The starting design is a minibinder of 86 residues, set against a bacterial ATP-binding protein, or possibly one domain of it.

Target sequence: MTESGNLHILFGPQGAGKTTYARGLAEQRRALTFSIDEWMQRLYGPDLPHPIEFAWLKERLERCHGQIWLVAQQALRSGADVVLDLGLQRRAERTRYLELAQPYPSRTYFVDAPLDLRRRRVTERNAQRGETFSFQVTPEMFDFMETFYEAPDEAELATVSHICRTSA

Starting binder: SADESPLFLAVLTMLSYAGELERRGEDNIPPEERARMDAAADKAADFFLAIAKKHGIVVDLTPEDMRKMTGKELDALGKDVLRRMR

Structure prediction before any mutation:
């Protein structure tokens, strides 16, 4: 095993099913999966301020992103495949990770689902808190978070390796 | 704009505040905890207002006014400012 492993980068809106897709892909590839939500929950979930504080959240998200990337590279260099489930809601974030990925063979995966389904998944997830990093997401919070999401345009979609549209 | 992520997080903080007040009921929150919640919301509101002012967007509200807004009102305000920044 002298070659780098393959890097698999997921993106898509909240509630699209990225975590489920990542799990299946990791099983298929025998890959290590890195989830921003799992790292945040494991490291910081018990300390989550109520209400959420943006400086607290931003700093810890940045720490997790940095540490995840360092560990992911070690896995890749040792020949293991890596799946990244890091949110990547903004195009600038996707561009940044594509730049970081340059030394490695990589593929990108756009995971999407209809808005009504995603809203239901996210708001119903509140009743099952504690497994992944999450805070209570009101419908207003979901709708506002949707405005932050930058869907890929036609040019970006043309560069995506896989498009996965989930349903019920 | 580099200010969109900080604005988003400030609005999210204020929405979380409004949601917590509604979920728990204001009378059920111990005074010391309420003071800390109010301070966090005020800090987010101050930051939101500063970003809006930086971009020439007039928001005729104080942080105290914003603490009293509903989640629907905060969502609408945040969306309006974000749109106008673009």
């Amino acid at each position: 095993m002298t070659e780098s492993g393959n890097l698999h980068i997921l993106f898509g809106p909240q509630g699209a099913g990225k975590t489920t897709y990542a799990r299946g892909l990791a099983e298929q590839r025998r890959a290590l999966t890195f989830s921003i939500d799992e790292w945040m929950q494991r490291l910081y979930g018990p300390d989550l301020p109520h209400p959420i504080e943006f400086a607290w959240l931003k700093e810890r998200l940045e720490r997790c992103h940095g540490q995840i990337w360092l560990v992911a590279q070690q896995a890749l260099r040792s020949g293991a495949d890596v799946v990244l489930d890091l949110g990547l809601q903004r195009r600038a974030e996707r561009t940044r990770y594509l730049e970081l990925a340059q030394p490695y063979p990589s593929r990108t995966y756009f995971v999407d689902a209809p808005l009504d389904l995603r809203r239901r998944r996210v708001t119903e997830r509140n009743a099952q808190r504690g497994e992944t990093f999450s805070f209570q997401v009101t419908p207003e919070m979901f709708d506002f978070m949707e405005t932050f999401y930058e869907a890929p345009d036609e040019a970006e979609l043309a560069t995506v390796s896989h498009i996965c549209r989930t349903s019920a | 704009s580099a200010d969109e992520s900080p604005l988003f997080l400030a609005v999210l903080t204020m929405l979380s505040y409004a949601g917590e007040l509604e979920r728990r009921g204001e009378d059920n929150i111990p005074p010391e905890e309420r003071a800390r919640m109010d301070a966090a919301a005020d800090k987010a509101a101050d930051f939101f207002l500063a970003i809006a002012k930086k971009h020439g967007i007039v928001v005729d509200l104080t942080p105290e006014d914003m603490r009293k807004m509903t989640g629907k009102e905060l969502d609408a305000l945040g969306k309006d400012v974000l749109r106008r920044m673009r």

Binder helix 1 lies across the target's Phe54, Met141, Phe144, Met145 and Phe148. Helix 2 reaches target Pro51, and helix 4 runs beside target Glu140, Asp143, Phe144 and Thr147. Every structure and binding effect here is computed, not measured. Each variant mutates the reference, meaning the best binder so far, and is compared with it.

In helix 1, Thr13 rests against target Ile52 and hydrogen-bonds to the backbone of target Phe54. Is p.Thr13Ile predicted to bind better or worse than the reference?

Result: Far worse, so the starting design stays. The variant cannot be placed reliably on the target. Isoleucine is bulkier and lacks threonine's hydroxyl, and either difference could matter.

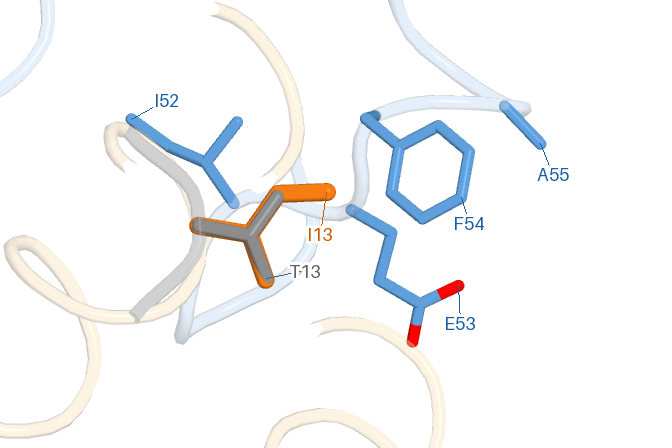
p.Thr13Ile overlaid on the reference pose near target Ile52 and Phe54, with the old side chain gray, the new one orange and target residues blue. Here and below, any dashes link polar atoms that lie close in one sampled model; only those that persist from model to model count as bonds in the text.

Tyr17 and Glu20 of helix 1 respectively contact target Pro51 and graze target His50, while Lys72 of helix 4 meets target Glu140. Do p.Tyr17Trp, p.Glu20Leu and p.Lys72Phe together do anything to binding?

Result: Yes, they greatly weaken predicted binding and are discarded. No dependable pose emerges. Trading charged residues for greasy ones beside polar partners may hurt, but no single mutation can be blamed.

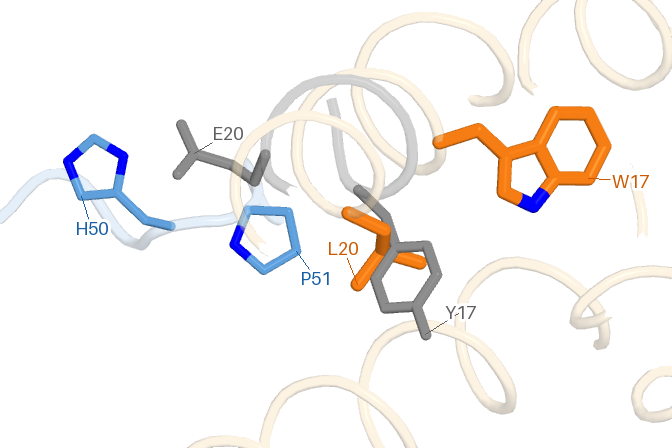
p.Glu20Leu and p.Tyr17Trp overlaid on the reference pose, beside target His50 and Pro51.

Gly78 in helix 4 just brushes target Phe144. Can p.Gly78Asp be regarded as beneficial?

Result: No, it is predicted to be detrimental, and the reference stands. The binder docks differently, with Asp78 faintly touching target Phe54. The original pose probably cannot accommodate a charged side chain beside an aromatic ring.

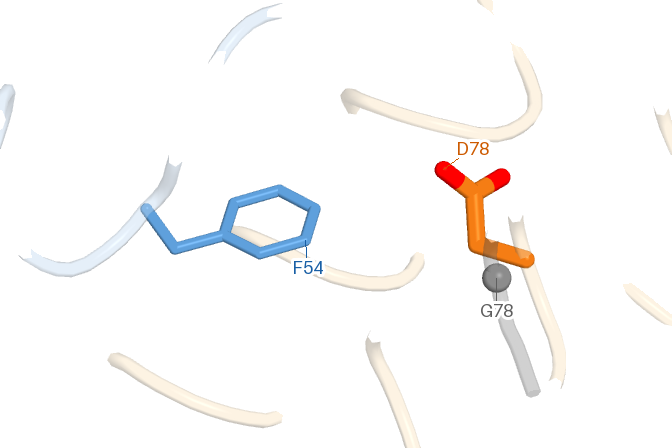
p.Gly78Asp near target Phe54, with the old binder overlaid on the new pose.

In helix 1, Phe8 nestles among target Phe144, Met145 and Phe148, and Glu20 skims target His50. Met37 in helix 2 contacts target Pro51. Should we expect improvement from p.Phe8Ala, p.Glu20Gln and p.Met37Asn?

Result: No, expect a decline, so none is kept. The pose changes, leaving Ala8 glancing off target Met141, Gln20 off Arg90 and Phe148, and Asn37 off Arg90. Removing nonpolar bulk in two places may loosen the original fit.

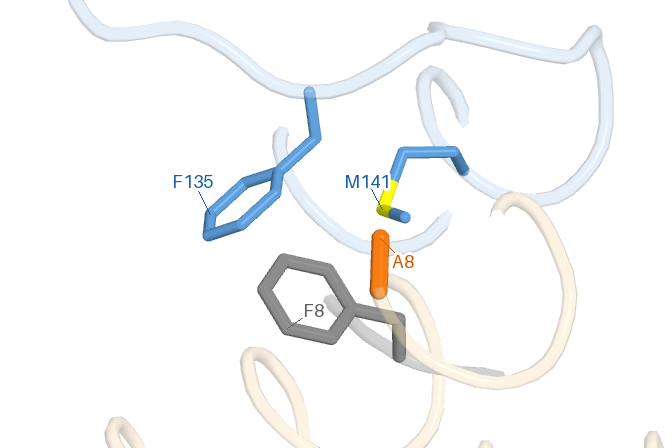
p.Phe8Ala near target Phe135 and Met141, with the old binder overlaid on the new pose.

Leu15 in helix 1 sits against target Met141 and Phe144. With p.Leu15Ile, does binding drop?

Result: Yes, predicted binding drops steeply, and leucine stays. The model finds no trustworthy pose. Isoleucine is just as nonpolar but branches nearer the backbone, which suggests that shape matters here.

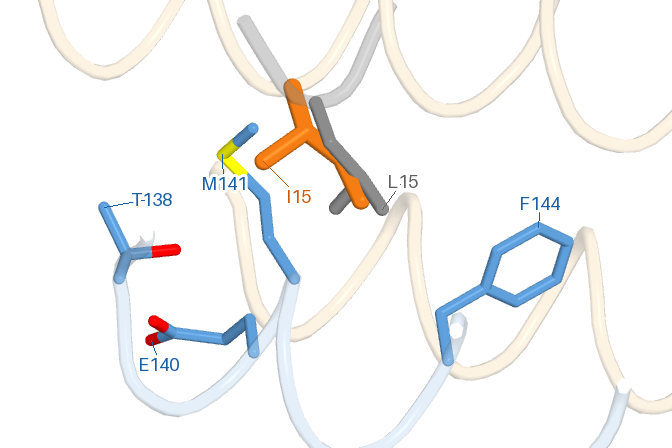
p.Leu15Ile with target Thr138, Glu140, Met141 and Phe144.

The ring of Phe8 in helix 1 meets target Phe144, Met145 and Phe148. Does p.Phe8Met bind better or worse than the reference?

Result: Far worse, by prediction, and it is set aside. Its placement on the target is uncertain. A flexible chain may replace the ring poorly in this particular background, though no contacts are available to confirm that.

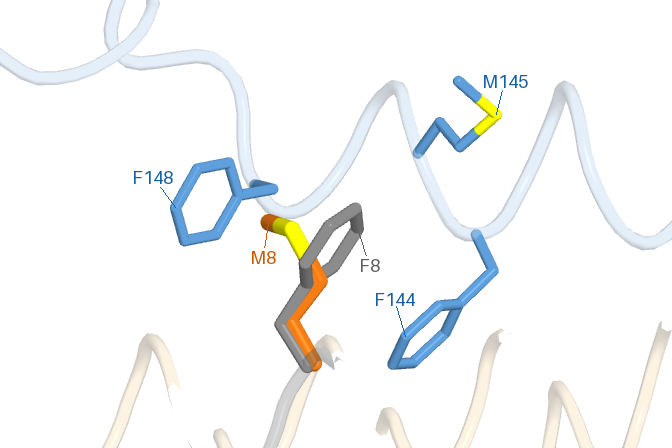
p.Phe8Met overlaid on the reference pose, among target Phe144, Met145 and Phe148.

Glu20 in helix 1 grazes target His50. In helix 4, Lys72 meets target Glu140, while Asp75 lies near target Asp143, touching Phe144 and hydrogen-bonding to its backbone. Do p.Glu20Gln, p.Lys72Asp and p.Asp75Ile affect binding?

Result: Yes, they weaken it in the model and are dropped. Gln20 still grazes His50, and Ile75 contacts Glu140 and Phe144, but Asp72 now brings a negative charge close to Glu140. Binder Leu12 loses target Met145, and Leu15 loses Phe144. Repulsion is a plausible cause, though it is not isolated.

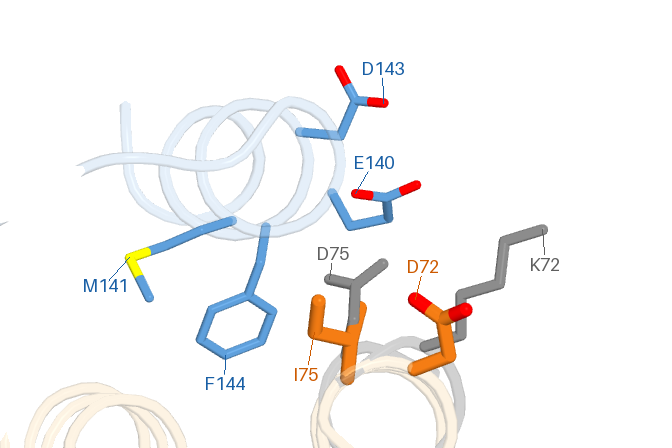
p.Asp75Ile and p.Lys72Asp with target Glu140, Asp143 and Phe144.

Glu20 in helix 1 makes only light contact with target His50. Is p.Glu20Pro beneficial?

Result: No, it is computed to be detrimental, and the reference is unchanged. No convincing pose is found. Proline lacks a backbone amide hydrogen and may distort the helix.

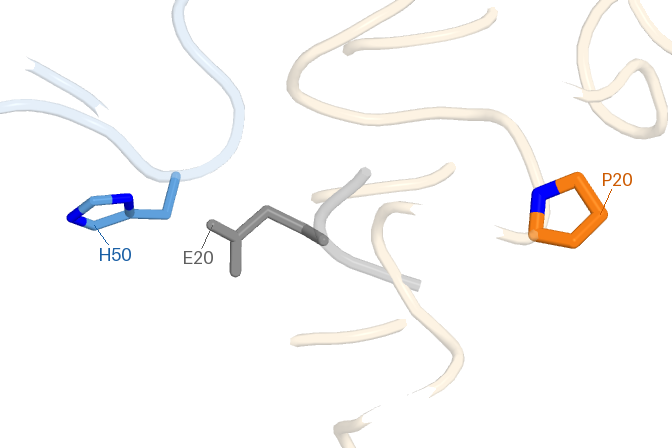
p.Glu20Pro overlaid on the reference pose, beside target His50.

Asp75 in helix 4 touches target Phe144 and hydrogen-bonds to its backbone, close to the like charge of target Asp143. Should we expect improvement from p.Asp75Leu?

Result: Yes, a large improvement is expected, and this variant becomes the reference. Leu75 fits against Glu140, Asp143 and Phe144, and binder Leu15 gains contact with Glu140. Relief of repulsion and better nonpolar packing probably outweigh the lost hydrogen bond. The earlier isoleucine here came with a new acid at position 72, which may have masked any benefit.

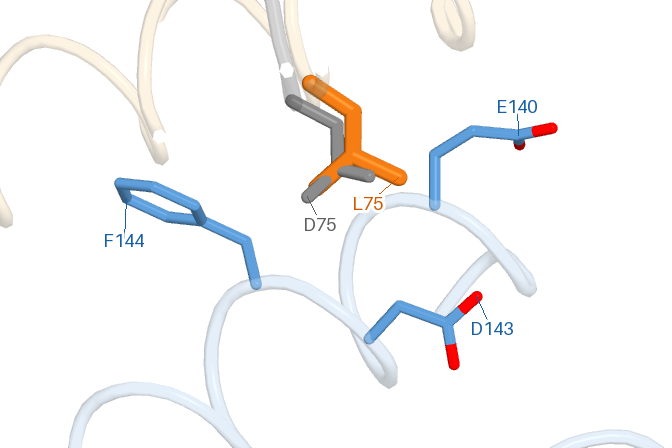
p.Asp75Leu with target Glu140, Asp143 and Phe144.

In helix 1, Phe8 contacts target Phe144, Met145 and Phe148, and Leu9 contacts target Phe54, Ala55 and Lys58. Gly71 in helix 4 brushes target Glu140. With p.Phe8Ala, p.Leu9Ala and p.Gly71Pro, does binding drop?

Result: No, predicted binding holds about steady, and the p.Asp75Leu design remains the reference. Ala8 keeps only Phe148, Ala9 keeps only Phe54, and Pro71 settles against Glu140. Binder Leu12 gains target Met141 and Leu82 gains Phe148, while Thr13 loses its hydrogen bond. The gains may offset the losses.

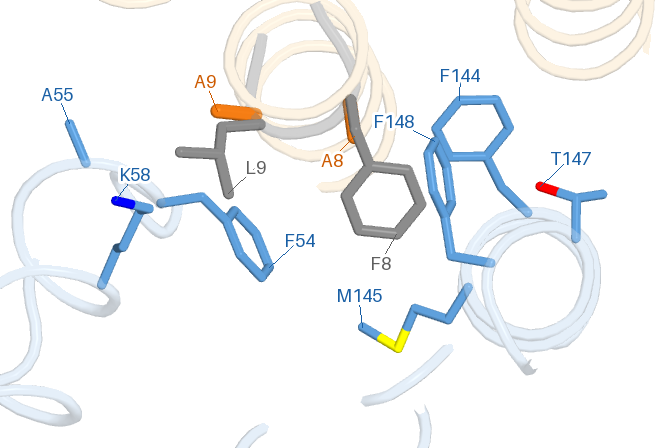
p.Phe8Ala and p.Leu9Ala with target Phe54, Lys58, Phe144, Met145 and Phe148.

Along helix 1, Ser5 skims target Lys58, Phe8 meets target Phe144, Met145 and Phe148, and Tyr17 rests on target Pro51. Does a variant with p.Ser5Glu, p.Phe8Met and p.Tyr17Leu bind better or worse?

Result: Better; predicted binding improves, and all three mutations join Leu75 in the new reference. Glu5 forms a salt bridge with Lys58, Met8 keeps Phe144 and Phe148, and Leu17 only grazes Pro51. Binder Leu12 gains target Met141 and Glu20 hydrogen-bonds to His50, while Thr13 and Ser16 lose their hydrogen bonds to the target backbone.

The salt bridge may help, but credit cannot be assigned. Met8 fared badly alone in the starting design, so its effect appears to depend on the surrounding sequence.

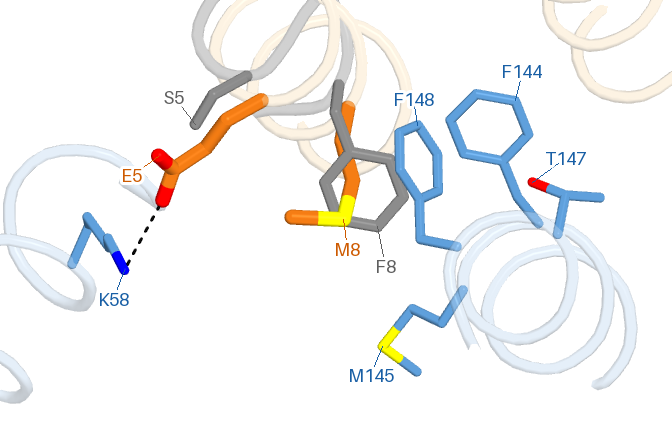
p.Phe8Met and p.Ser5Glu with target Lys58, Phe144, Met145 and Phe148.

Leu12 in helix 1 is surrounded by target Phe54, Met141, Phe144 and Met145. In helix 4, Lys72 meets target Glu140, and Leu75 covers target Glu140, Asp143 and Phe144. Do p.Leu12Ile, p.Lys72Phe and p.Leu75Ala change binding?

Result: Yes, they sharply weaken predicted binding and are not retained. Ile12 trades Phe54 for target Phe135, while Phe72 and Ala75 make only faint contacts. Binder Pro6 gains Phe54, but Glu5 loses packing with Lys58, Leu15 with Phe144, and Ser16 with Met141. Shrinking Leu75 plausibly contributes, given its earlier benefit.

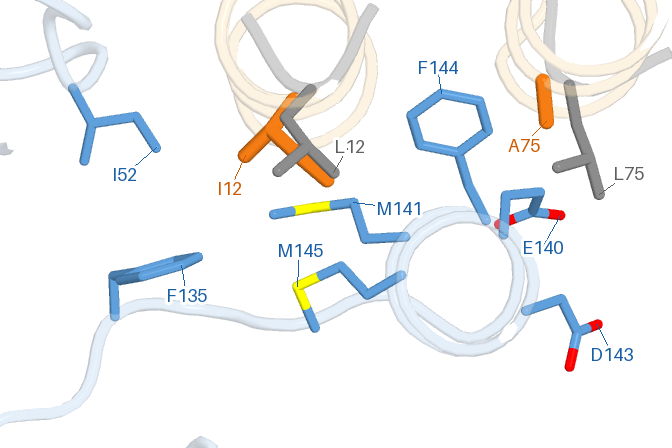
p.Leu12Ile and p.Leu75Ala with target Phe135, Glu140, Met141, Asp143, Phe144 and Met145.

Glu33 in helix 2 hydrogen-bonds to target His50. In helix 4, Lys72 contacts target Glu140 and Leu82 contacts target Phe148. Are p.Glu33Ala, p.Lys72Phe and p.Leu82Glu beneficial together?

Result: No, they are predicted to be highly detrimental, and the reference holds. The complex cannot be modelled with confidence. Losing a hydrogen bond, removing a positive charge near an acid and putting an acid beside a ring could each contribute.

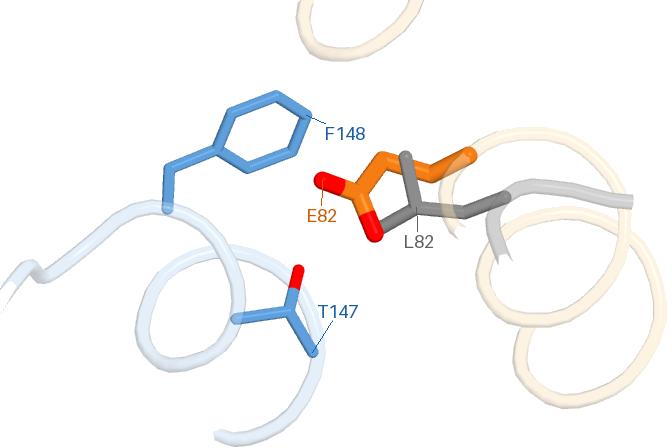
p.Leu82Glu with target Thr147 and Phe148.

Leu15 in helix 1 now contacts target Glu140, Met141 and Phe144. Should we expect improvement from p.Leu15Lys?

Result: No, expect a steep decline, so leucine remains. Lys15 keeps only Met141. Binder Lys72 gains a salt bridge with Glu140, Leu75 reaches Met141 and Leu82 reaches Thr147, but Ser16 loses Met141 and Glu33 loses His50. Together with the isoleucine result, this suggests the site needs both leucine's shape and its nonpolar character.

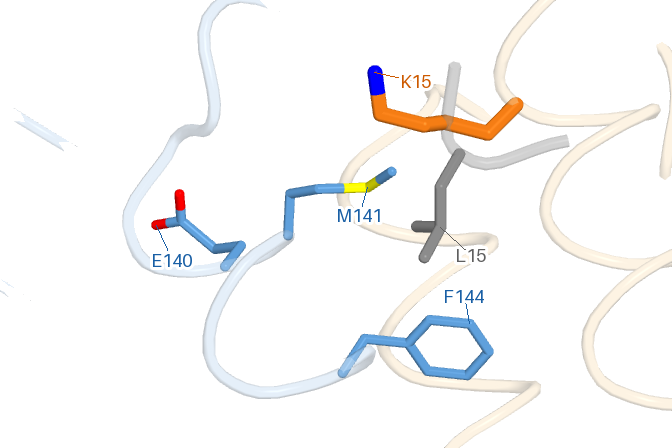
p.Leu15Lys with target Glu140, Met141 and Phe144.

Gly19 in helix 1 lies just within reach of target Thr138. With p.Gly19Thr, does binding drop?

Result: Yes, it falls sharply in the prediction, and glycine is kept. Thr19 makes no lasting target contact, Glu5 loses its salt bridge, and Leu15 loses Glu140 and Phe144. The added bulk may nudge helix 1 out of place.

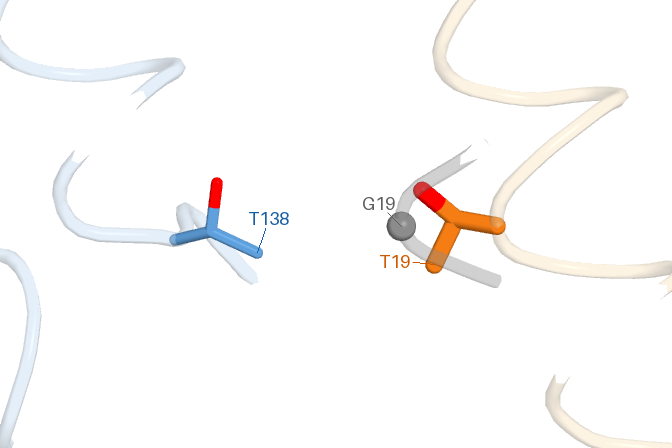
p.Gly19Thr beside target Thr138.

Glu4 in helix 1 forms a salt bridge with target Arg90, Met37 in helix 2 contacts target His50 and Pro51, and Gly71 in helix 4 brushes target Glu140. Does a variant with p.Glu4Ser, p.Met37Arg and p.Gly71Val bind better or worse?

Result: Far worse, as computed, so the reference stays. No reliable pose emerges. Losing the salt bridge or putting a charge against Pro51 may contribute, but the effects cannot be separated.

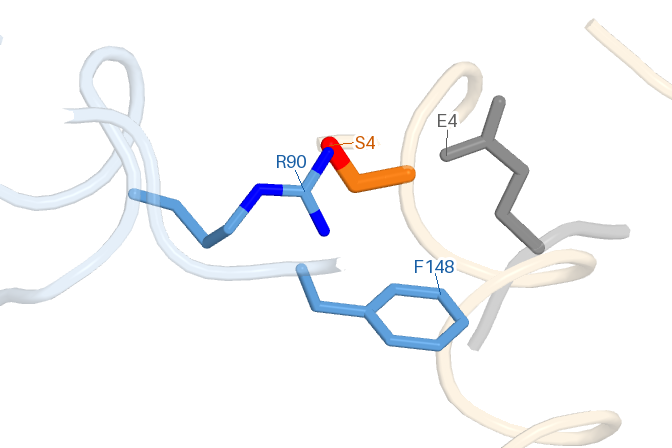
p.Glu4Ser overlaid on the reference pose, near target Arg90 and Phe148.

The best design overall carries p.Ser5Glu, p.Phe8Met, p.Tyr17Leu and p.Asp75Leu. It is predicted to bind far better than the starting design, with a confidently modelled interface.

Final binder: SADEEPLMLAVLTMLSLAGELERRGEDNIPPEERARMDAAADKAADFFLAIAKKHGIVVDLTPEDMRKMTGKELLALGKDVLRRMR

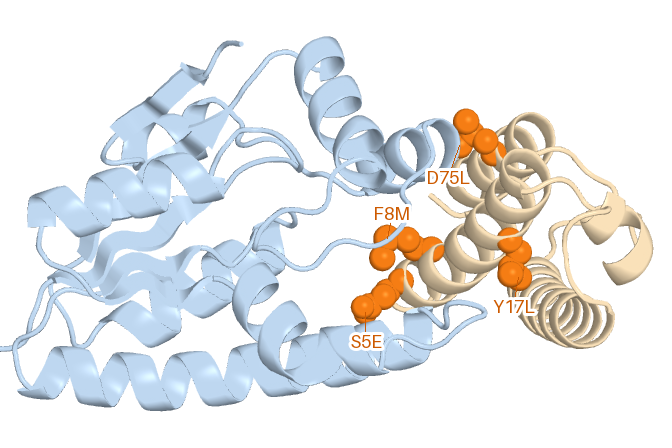
The whole final complex, with the target pale blue, the binder pale orange and the side chains that differ from the start shown as orange spheres.

For this target, the predictions favor a nonpolar core over its Phe54, Met141, Phe144, Met145 and Phe148, supplied by binder Met8, Leu9, Val11, Leu12, Leu15 and Leu82. The clearest preferences are for leucine at position 15 and for leucine in place of an acid at position 75, near target Asp143. Position 8 depends on context.

Around that core, the favored design pairs binder Glu4 and Glu5 with target Arg90 and Lys58, Glu20 and Glu33 with His50, Met37 with Pro51, and Lys72 with Glu140, although most of these are never tested alone. The predictions disfavor isoleucine at 13, isoleucine or lysine at 15, proline at 20, threonine in place of Gly19 and aspartate in place of Gly78. Even a glycine that scarcely meets the target may mark a place that is best left uncrowded.